Mutations in a minibinder against a Deinococcus ParA family protein

The target was a ParA family protein from Deinococcus, with this sequence: MTLTTTVHSYAGGVAKSATARDLSAALALLGHRVLLIDADHQADLSVSLGVDIDEEFANADDSFGNTIGPAVLGTGVLPEARRVFGLDLIPSSVTLYNLEKELKADVSMVVGLRYALDEVRAAGKYDFIFIDTNPTLGDMATLALLAADRVLLPIPPNRKGMRAGSFIKSRVEKGHYKRLNPGLSVLPPVITQTPNTTLARQYMAEIESVFGTTLGVIKQRPGLYPSAMERATPVPHLDQGEGKAEVMALAEAFLKVTGERHGS

The starting binder, an 88-residue minibinder, had this sequence: SSVDEYDLMNLYDLVSGFKEKDEEKWEEVEKAYEKYKEAFDNGDEDALEKAKKFLEAAEDLLKGVDPEEAENANFLLEFLEEDVEEAQ

All structures and binding outcomes described here were computed, and none was measured.

The first variant combined Phe75→Glu, Phe79→Glu and Glu82→Trp, all in binder helix 4, and was predicted to destabilize the complex severely relative to the starting design. Phe75 had packed against target Leu137, Arg163, Ala164 and Phe167, and Phe79 against target Arg159, Lys160 and Arg163. Glu82 had formed salt bridges with both target arginines. No reliable pose emerged, perhaps because carboxylates could not replace the rings' nonpolar packing, even among basic residues.

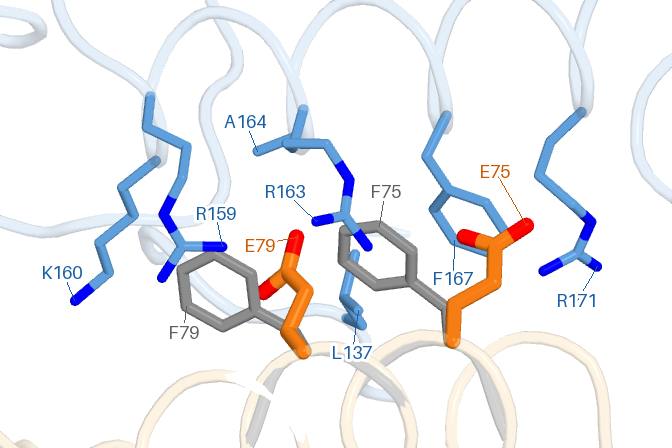
Phe75→Glu and Phe79→Glu, laid onto the earlier pose near target Leu137, Arg163 and Phe167, with old side chains gray, new ones orange and target residues blue. Throughout, dashed lines are the polar contacts of just the one model drawn; only those that persist from model to model count as bonds in the text.

With Asn10→Lys in helix 1, Glu68→Ser in a loop and Leu76→Met in helix 4, predicted binding was reduced. Lys10 traded a hydrogen bond to target Tyr10 for one to the backbone of target Pro135, and Met76 added packing on target Leu137. These gains apparently did not offset the loss of Glu68's salt bridge to target Arg179 and of binder Asp7's contacts.

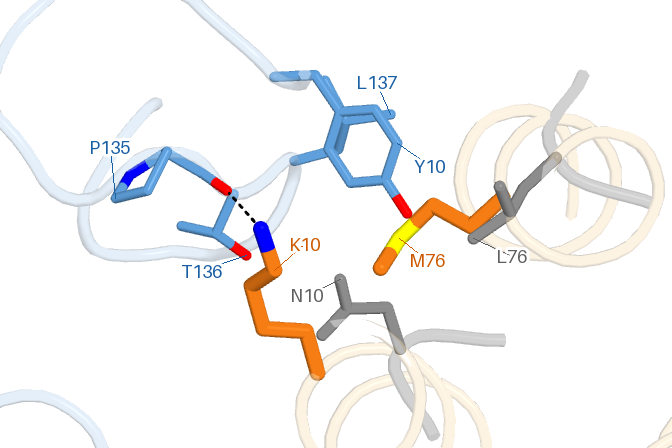
Asn10→Lys and Leu76→Met beside target Tyr10, Pro135, Thr136 and Leu137.

Asp4→Leu, Asp13→Gln and Phe75→Tyr together were predicted to be strongly deleterious. Asp4, in a loop, had paired with target Lys160, and Asp13, in helix 1, had made a backbone hydrogen bond with target Lys104. The variant could not be placed confidently. Tyrosine's hydroxyl may have been costly to bury in the largely nonpolar site around position 75.

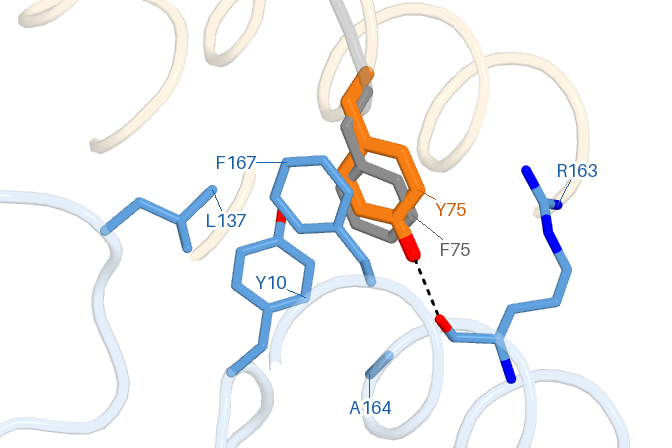
Phe75→Tyr with target Leu137, Arg163, Ala164 and Phe167.

The next variant, Ser16→Leu, Glu68→Arg and Phe75→Val, was predicted to destabilize the complex. Leu16, in helix 1, gave up serine's hydrogen bond to target Lys104, and Arg68 found no lasting partner. Val75 packed only on target Phe167, suggesting that a small hydrophobic side chain could fill just part of the ring's space.

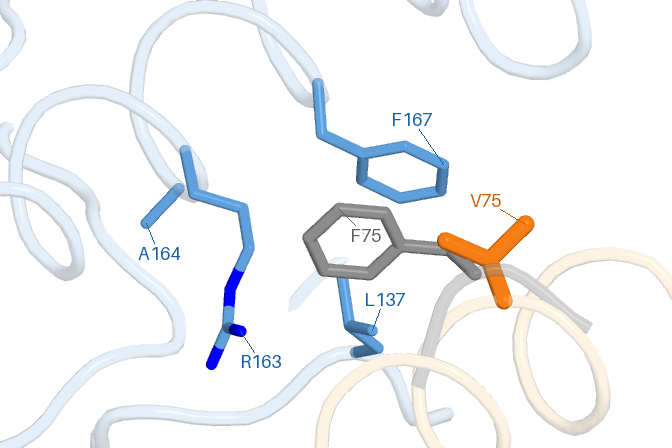
Phe75→Val with target Leu137, Arg163, Ala164 and Phe167.

For Glu68→Gln, Phe75→Tyr and Glu82→Lys, predicted binding was greatly reduced, and the pose was again uncertain. Besides adding the hydroxyl at 75, these mutations removed acids that had paired with target Arg179, Arg159 and Arg163. Lys82 would probably be repelled by the latter two.

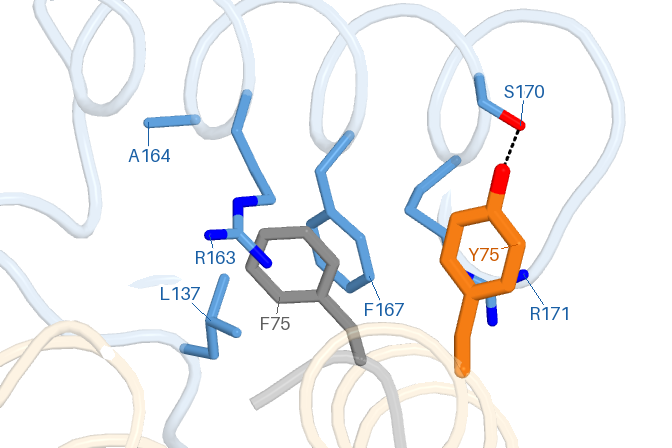
Phe75→Tyr among target Leu137, Arg163, Phe167 and Arg171.

Combining Asp7→Ala in helix 1 with Glu68→Leu and Glu82→Arg was predicted to be deleterious. Ala7 still packed on target Tyr10 but could keep neither aspartate's hydrogen bond to it nor the salt bridge to target Lys160. Leu68 and Arg82 also lost their salt bridges, and the binder shifted, separating its Asn72 from target Leu137. Binding suffered in this model even with Phe75 retained, pointing to a role for the acids.

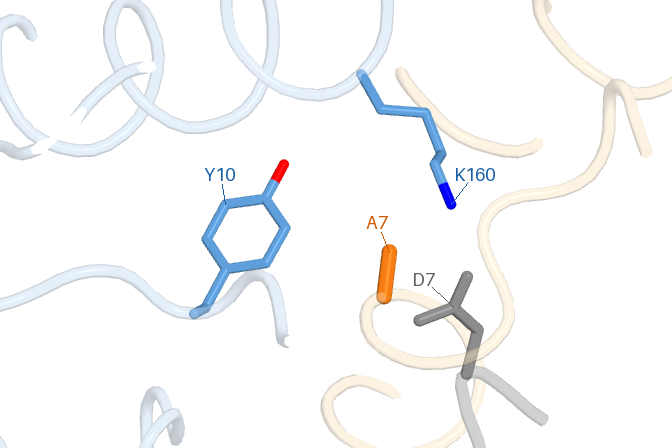
Asp7→Ala beside target Tyr10 and Lys160.

Tyr6→Val, Glu71→Trp and Phe75→Asp were predicted to destabilize the complex greatly. In helix 1, Val6 lost tyrosine's faint contact with target Pro135 and Thr136. In helix 4, Trp71 left target Phe167 and Arg171 for Thr142, His176, Tyr177 and Leu180, while Asp75 took over the salt bridge to Arg171 in a shifted pose. Binder residues 14, 72 and 75 all stopped packing on target Leu137, which the new contacts seemingly could not make up for.

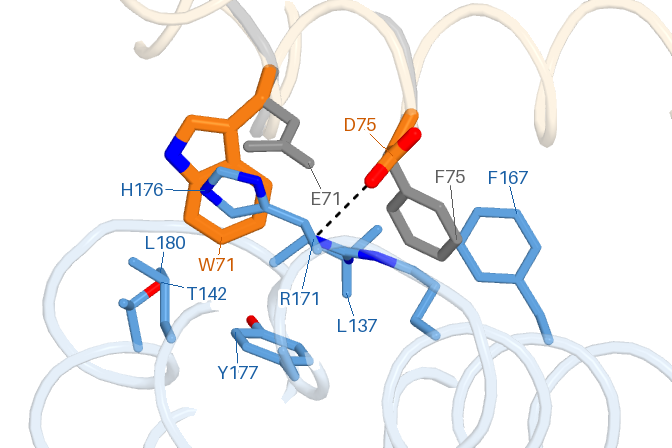
Glu71→Trp and Phe75→Asp near target Phe167, Arg171 and Tyr177, with the old binder laid onto the new pose.

A variant carrying Asp13→Asn, Phe75→Tyr and Glu78→Tyr was predicted to be highly deleterious. Glu78, in helix 4, had only grazed target Arg163, and there was no dependable new pose to inspect. All three variants with Tyr75 had ended this way despite different companion mutations, which implicated the hydroxyl without isolating it.

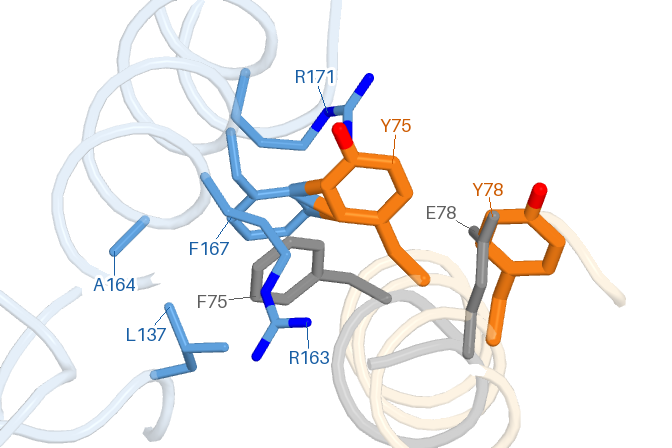
Phe75→Tyr and Glu78→Tyr near target Leu137, Arg163 and Phe167.

Predicted binding was reduced by Asp4→Ser, Tyr6→Met and Asn72→Glu. Asn72, in helix 4, had hydrogen-bonded to target Arg171 and the backbone of target Leu137. Glu72 gained a salt bridge to Arg171 but lost the backbone bond, plausibly because a carboxylate cannot donate hydrogen bonds as an amide can. Ser4 let go of target Lys160, and Met6 packed on target Tyr97 and Glu100 as the pose moved.

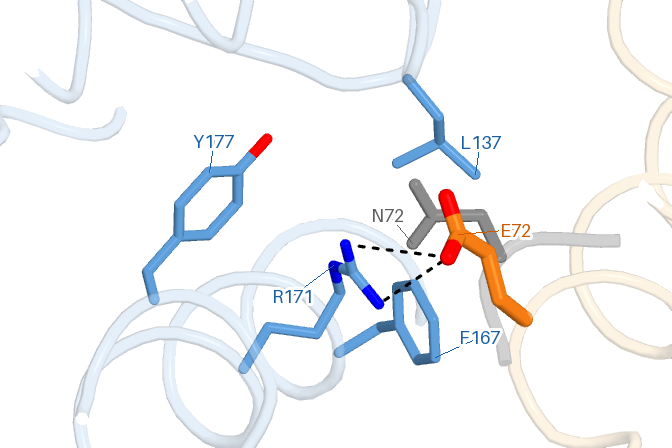
Asn72→Glu with target Leu137, Phe167, Arg171 and Tyr177.

Tyr6→Glu, Lys50→Leu and Asn72→Asp were likewise predicted to be deleterious. Glu6 hardly reached the target, and position 50, in helix 3, made no steady contact with either side chain. Asp72 paired with target Arg171 but lost the Leu137 backbone bond and the packing on target Phe167. Since aspartate is about the size of asparagine, the amide itself appeared to matter.

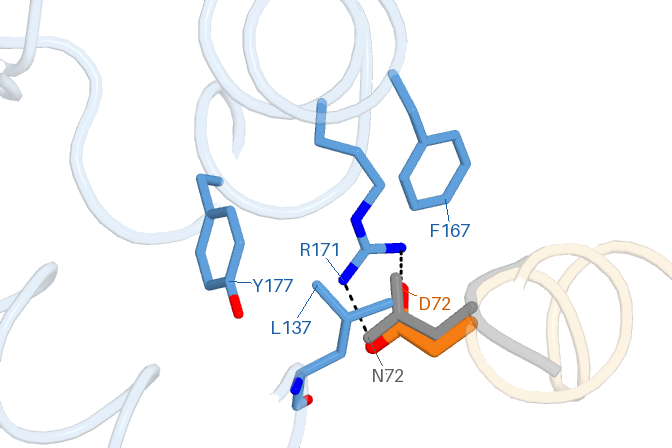
Asn72→Asp with target Leu137, Phe167, Arg171 and Tyr177.

The variant with Asp4→Met, Asp7→Glu and Asp13→Glu was predicted to destabilize the complex. Met4 dropped the salt bridge to target Lys160. Glu7 kept its own but lost contact with target Tyr10, and Glu13 only brushed target Tyr97 and Lys104. Preserving charge did not seem sufficient once these helix 1 side chains were lengthened.

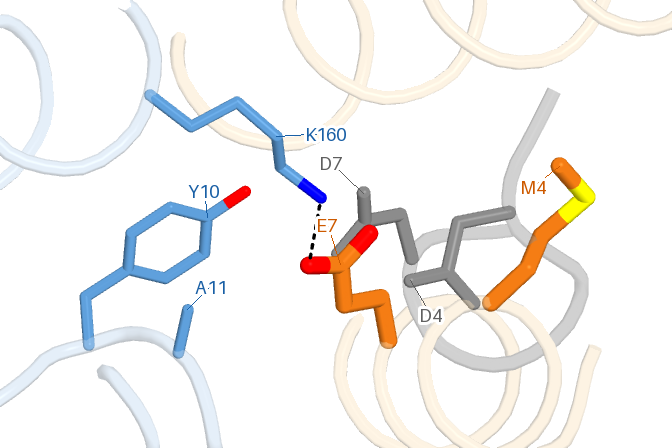
Asp7→Glu and Asp4→Met near target Tyr10, Ala11 and Lys160.

Asn10→Asp, Asp13→Asn and Leu76→Ala were predicted to stabilize the complex, and all were carried forward in the new running best. Asp10 exchanged the hydrogen bond to target Tyr10 for packing on target Thr136 and a bond to the Leu137 backbone, despite lying near the like-charged target Glu100. Asn13 kept the backbone bond with target Lys104 and added packing there. The smaller Ala76 largely withdrew from target Tyr10, perhaps making room for binder Phe75, which now packed on it. Binder Asp83 and Glu86 paired with target Lys160, while Asp7 lost its contacts. No single mutation could be credited.

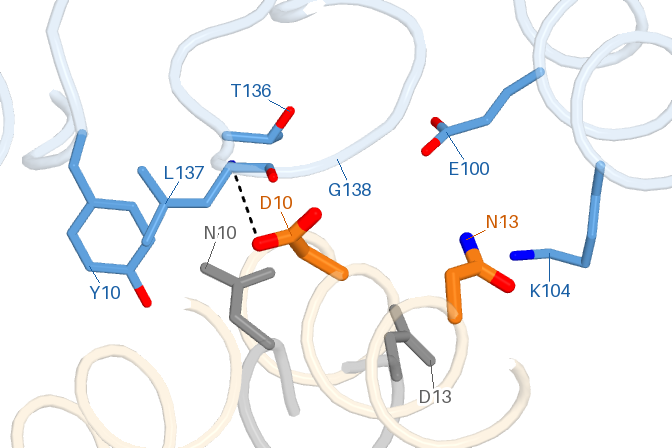
Asn10→Asp and Asp13→Asn near target Glu100, Lys104, Thr136 and Leu137.

Against this running best, Asn13→Thr, Glu82→Trp and Asp83→Tyr sharply reduced predicted binding. Thr13 lost its hold on target Lys104. In helix 4, Trp82 lay against target Arg159, Lys160 and Arg163, and Tyr83 scarcely touched Lys160. The salt bridges at both positions were gone, suggesting that aromatic bulk was a poor substitute for negative charge here.

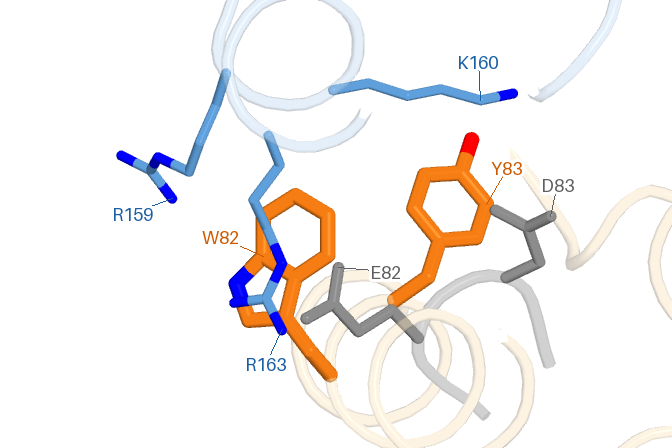
Glu82→Trp and Asp83→Tyr beside target Arg159, Lys160 and Arg163.

Asp10→Gly, Glu78→Gln and Phe79→Tyr were predicted to be roughly neutral and were not kept. Gly10 made no steady contact, and Gln78 lost the salt bridge to target Arg163 that Glu78 had made in the running best. Tyr79 retained the ring's packing on target Tyr10, Ala11 and Lys160 and added a backbone hydrogen bond with Lys160. Either gains balanced losses or the lost contacts mattered little.

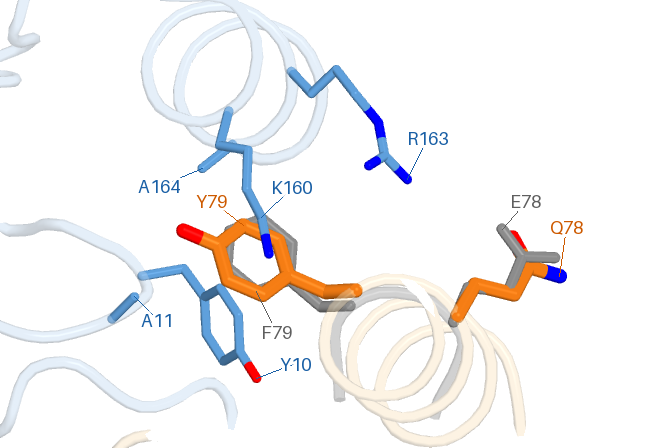
Phe79→Tyr and Glu78→Gln near target Tyr10, Ala11, Lys160 and Arg163.

Together, Ser16→Tyr, Asn72→Asp and Phe75→Gly were predicted to be severely destabilizing. Ser16 had by then been only marginally in contact with target Lys104, whereas Asn72 and Phe75 had both gripped target Leu137 and Phe167. No trustworthy pose remained, probably reflecting the loss of both amide and ring, though glycine may also have loosened helix 4.

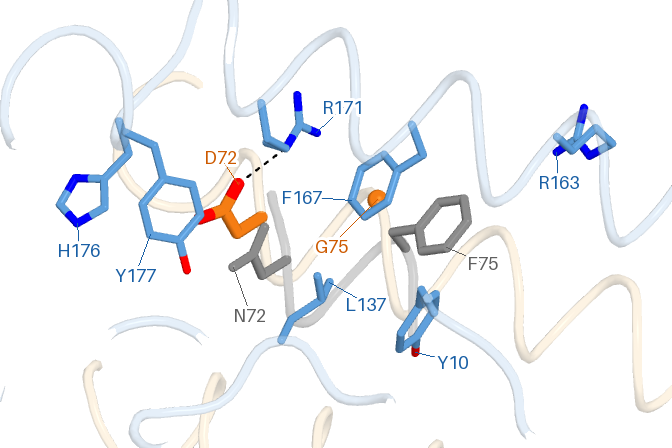
Asn72→Asp and Phe75→Gly near target Tyr10, Leu137, Phe167 and Arg171.

With Glu71→Arg, Asn72→Ala and Glu82→Thr, predicted binding was much reduced. Arg71 hydrogen-bonded to target Ser170 instead of pairing with Arg171. Ala72 kept only its packing on target Leu137, losing the hydrogen bonds to that backbone and to target Arg171 and Tyr177. Thr82 barely reached target Arg159 and Arg163. Phe75 apparently could not compensate for so much lost polar support.

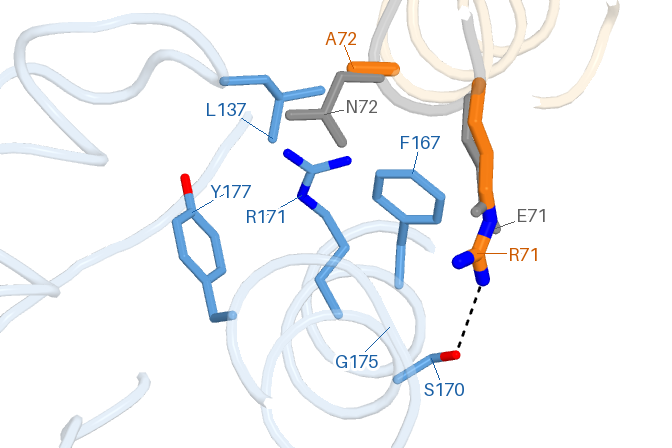
Asn72→Ala and Glu71→Arg near target Leu137, Phe167, Ser170 and Arg171.

Asp7→Gln, Ser16→Asp and Glu85→Lys were predicted to be strongly beneficial and were carried forward. Asp7 had lacked a steady partner in the running best, but Gln7 packed on target Tyr10 and hydrogen-bonded to the backbones of target Tyr10 and Pro135, as suits a long amide. Asp16 turned a marginal contact with target Lys104 into a salt bridge. Binder Glu5 and Tyr6 engaged target Tyr97, although Asn13 lost its backbone bond with Lys104. Position 85, in helix 4, had no steady contact before or after, so the contacts did not explain any part it played.

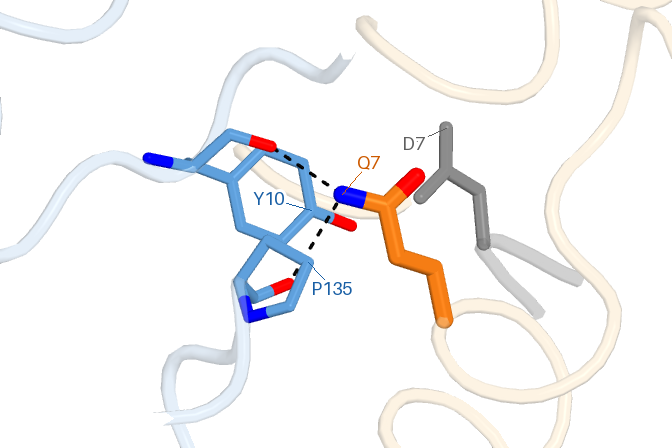
Asp7→Gln beside target Tyr10 and Pro135.

That variant was the best overall, with a confidently modelled interface and predicted binding greatly improved over the start. It carried Asp7→Gln, Asn10→Asp, Asp13→Asn, Ser16→Asp, Leu76→Ala and Glu85→Lys, giving this sequence: SSVDEYQLMDLYNLVDGFKEKDEEKWEEVEKAYEKYKEAFDNGDEDALEKAKKFLEAAEDLLKGVDPEEAENANFALEFLEEDVKEAQ

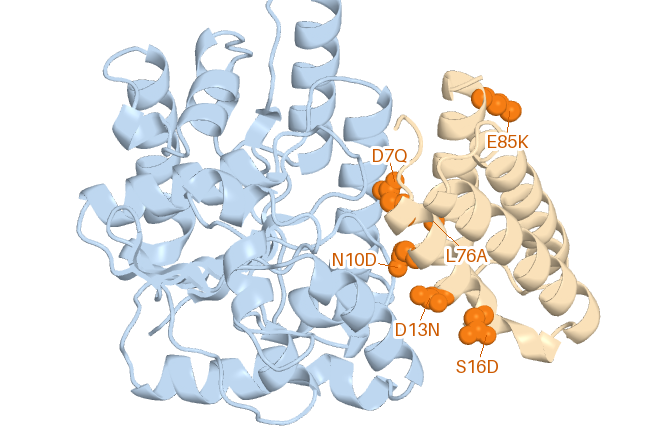
The final complex, with the target pale blue, the binder pale orange and side chains that differ from the start as orange spheres.

Although every mutation was tested alongside others, the predictions favor a consistent pattern. In binder helix 4, they favor phenylalanine at 75 against target Tyr10, Leu137, Arg163 and Phe167, the asparagine amide at 72 for the Leu137 backbone, and an aromatic ring at 79, where tyrosine appeared tolerable. Around these they favor acids, with 71 facing target Arg171, 82 facing Arg159 and Arg163, and 83 and 86 facing Lys160.

In binder helix 1, the predictions favor Tyr6 against target Tyr97, Gln7 for the target's loop backbones, Leu14 against target Leu137, and Asn13 and Asp16 toward target Lys104. Asp10 and a small residue at 76 belonged to the favored combination, though Asp10 may be dispensable. The predictions argue against tyrosine, acids or small residues at 75, against acids or alanine at 72, and against basic or uncharged replacements at 71 and 82. Variants that replaced Asp4 or Glu68 also fared worse, though neither residue was among the final contacts.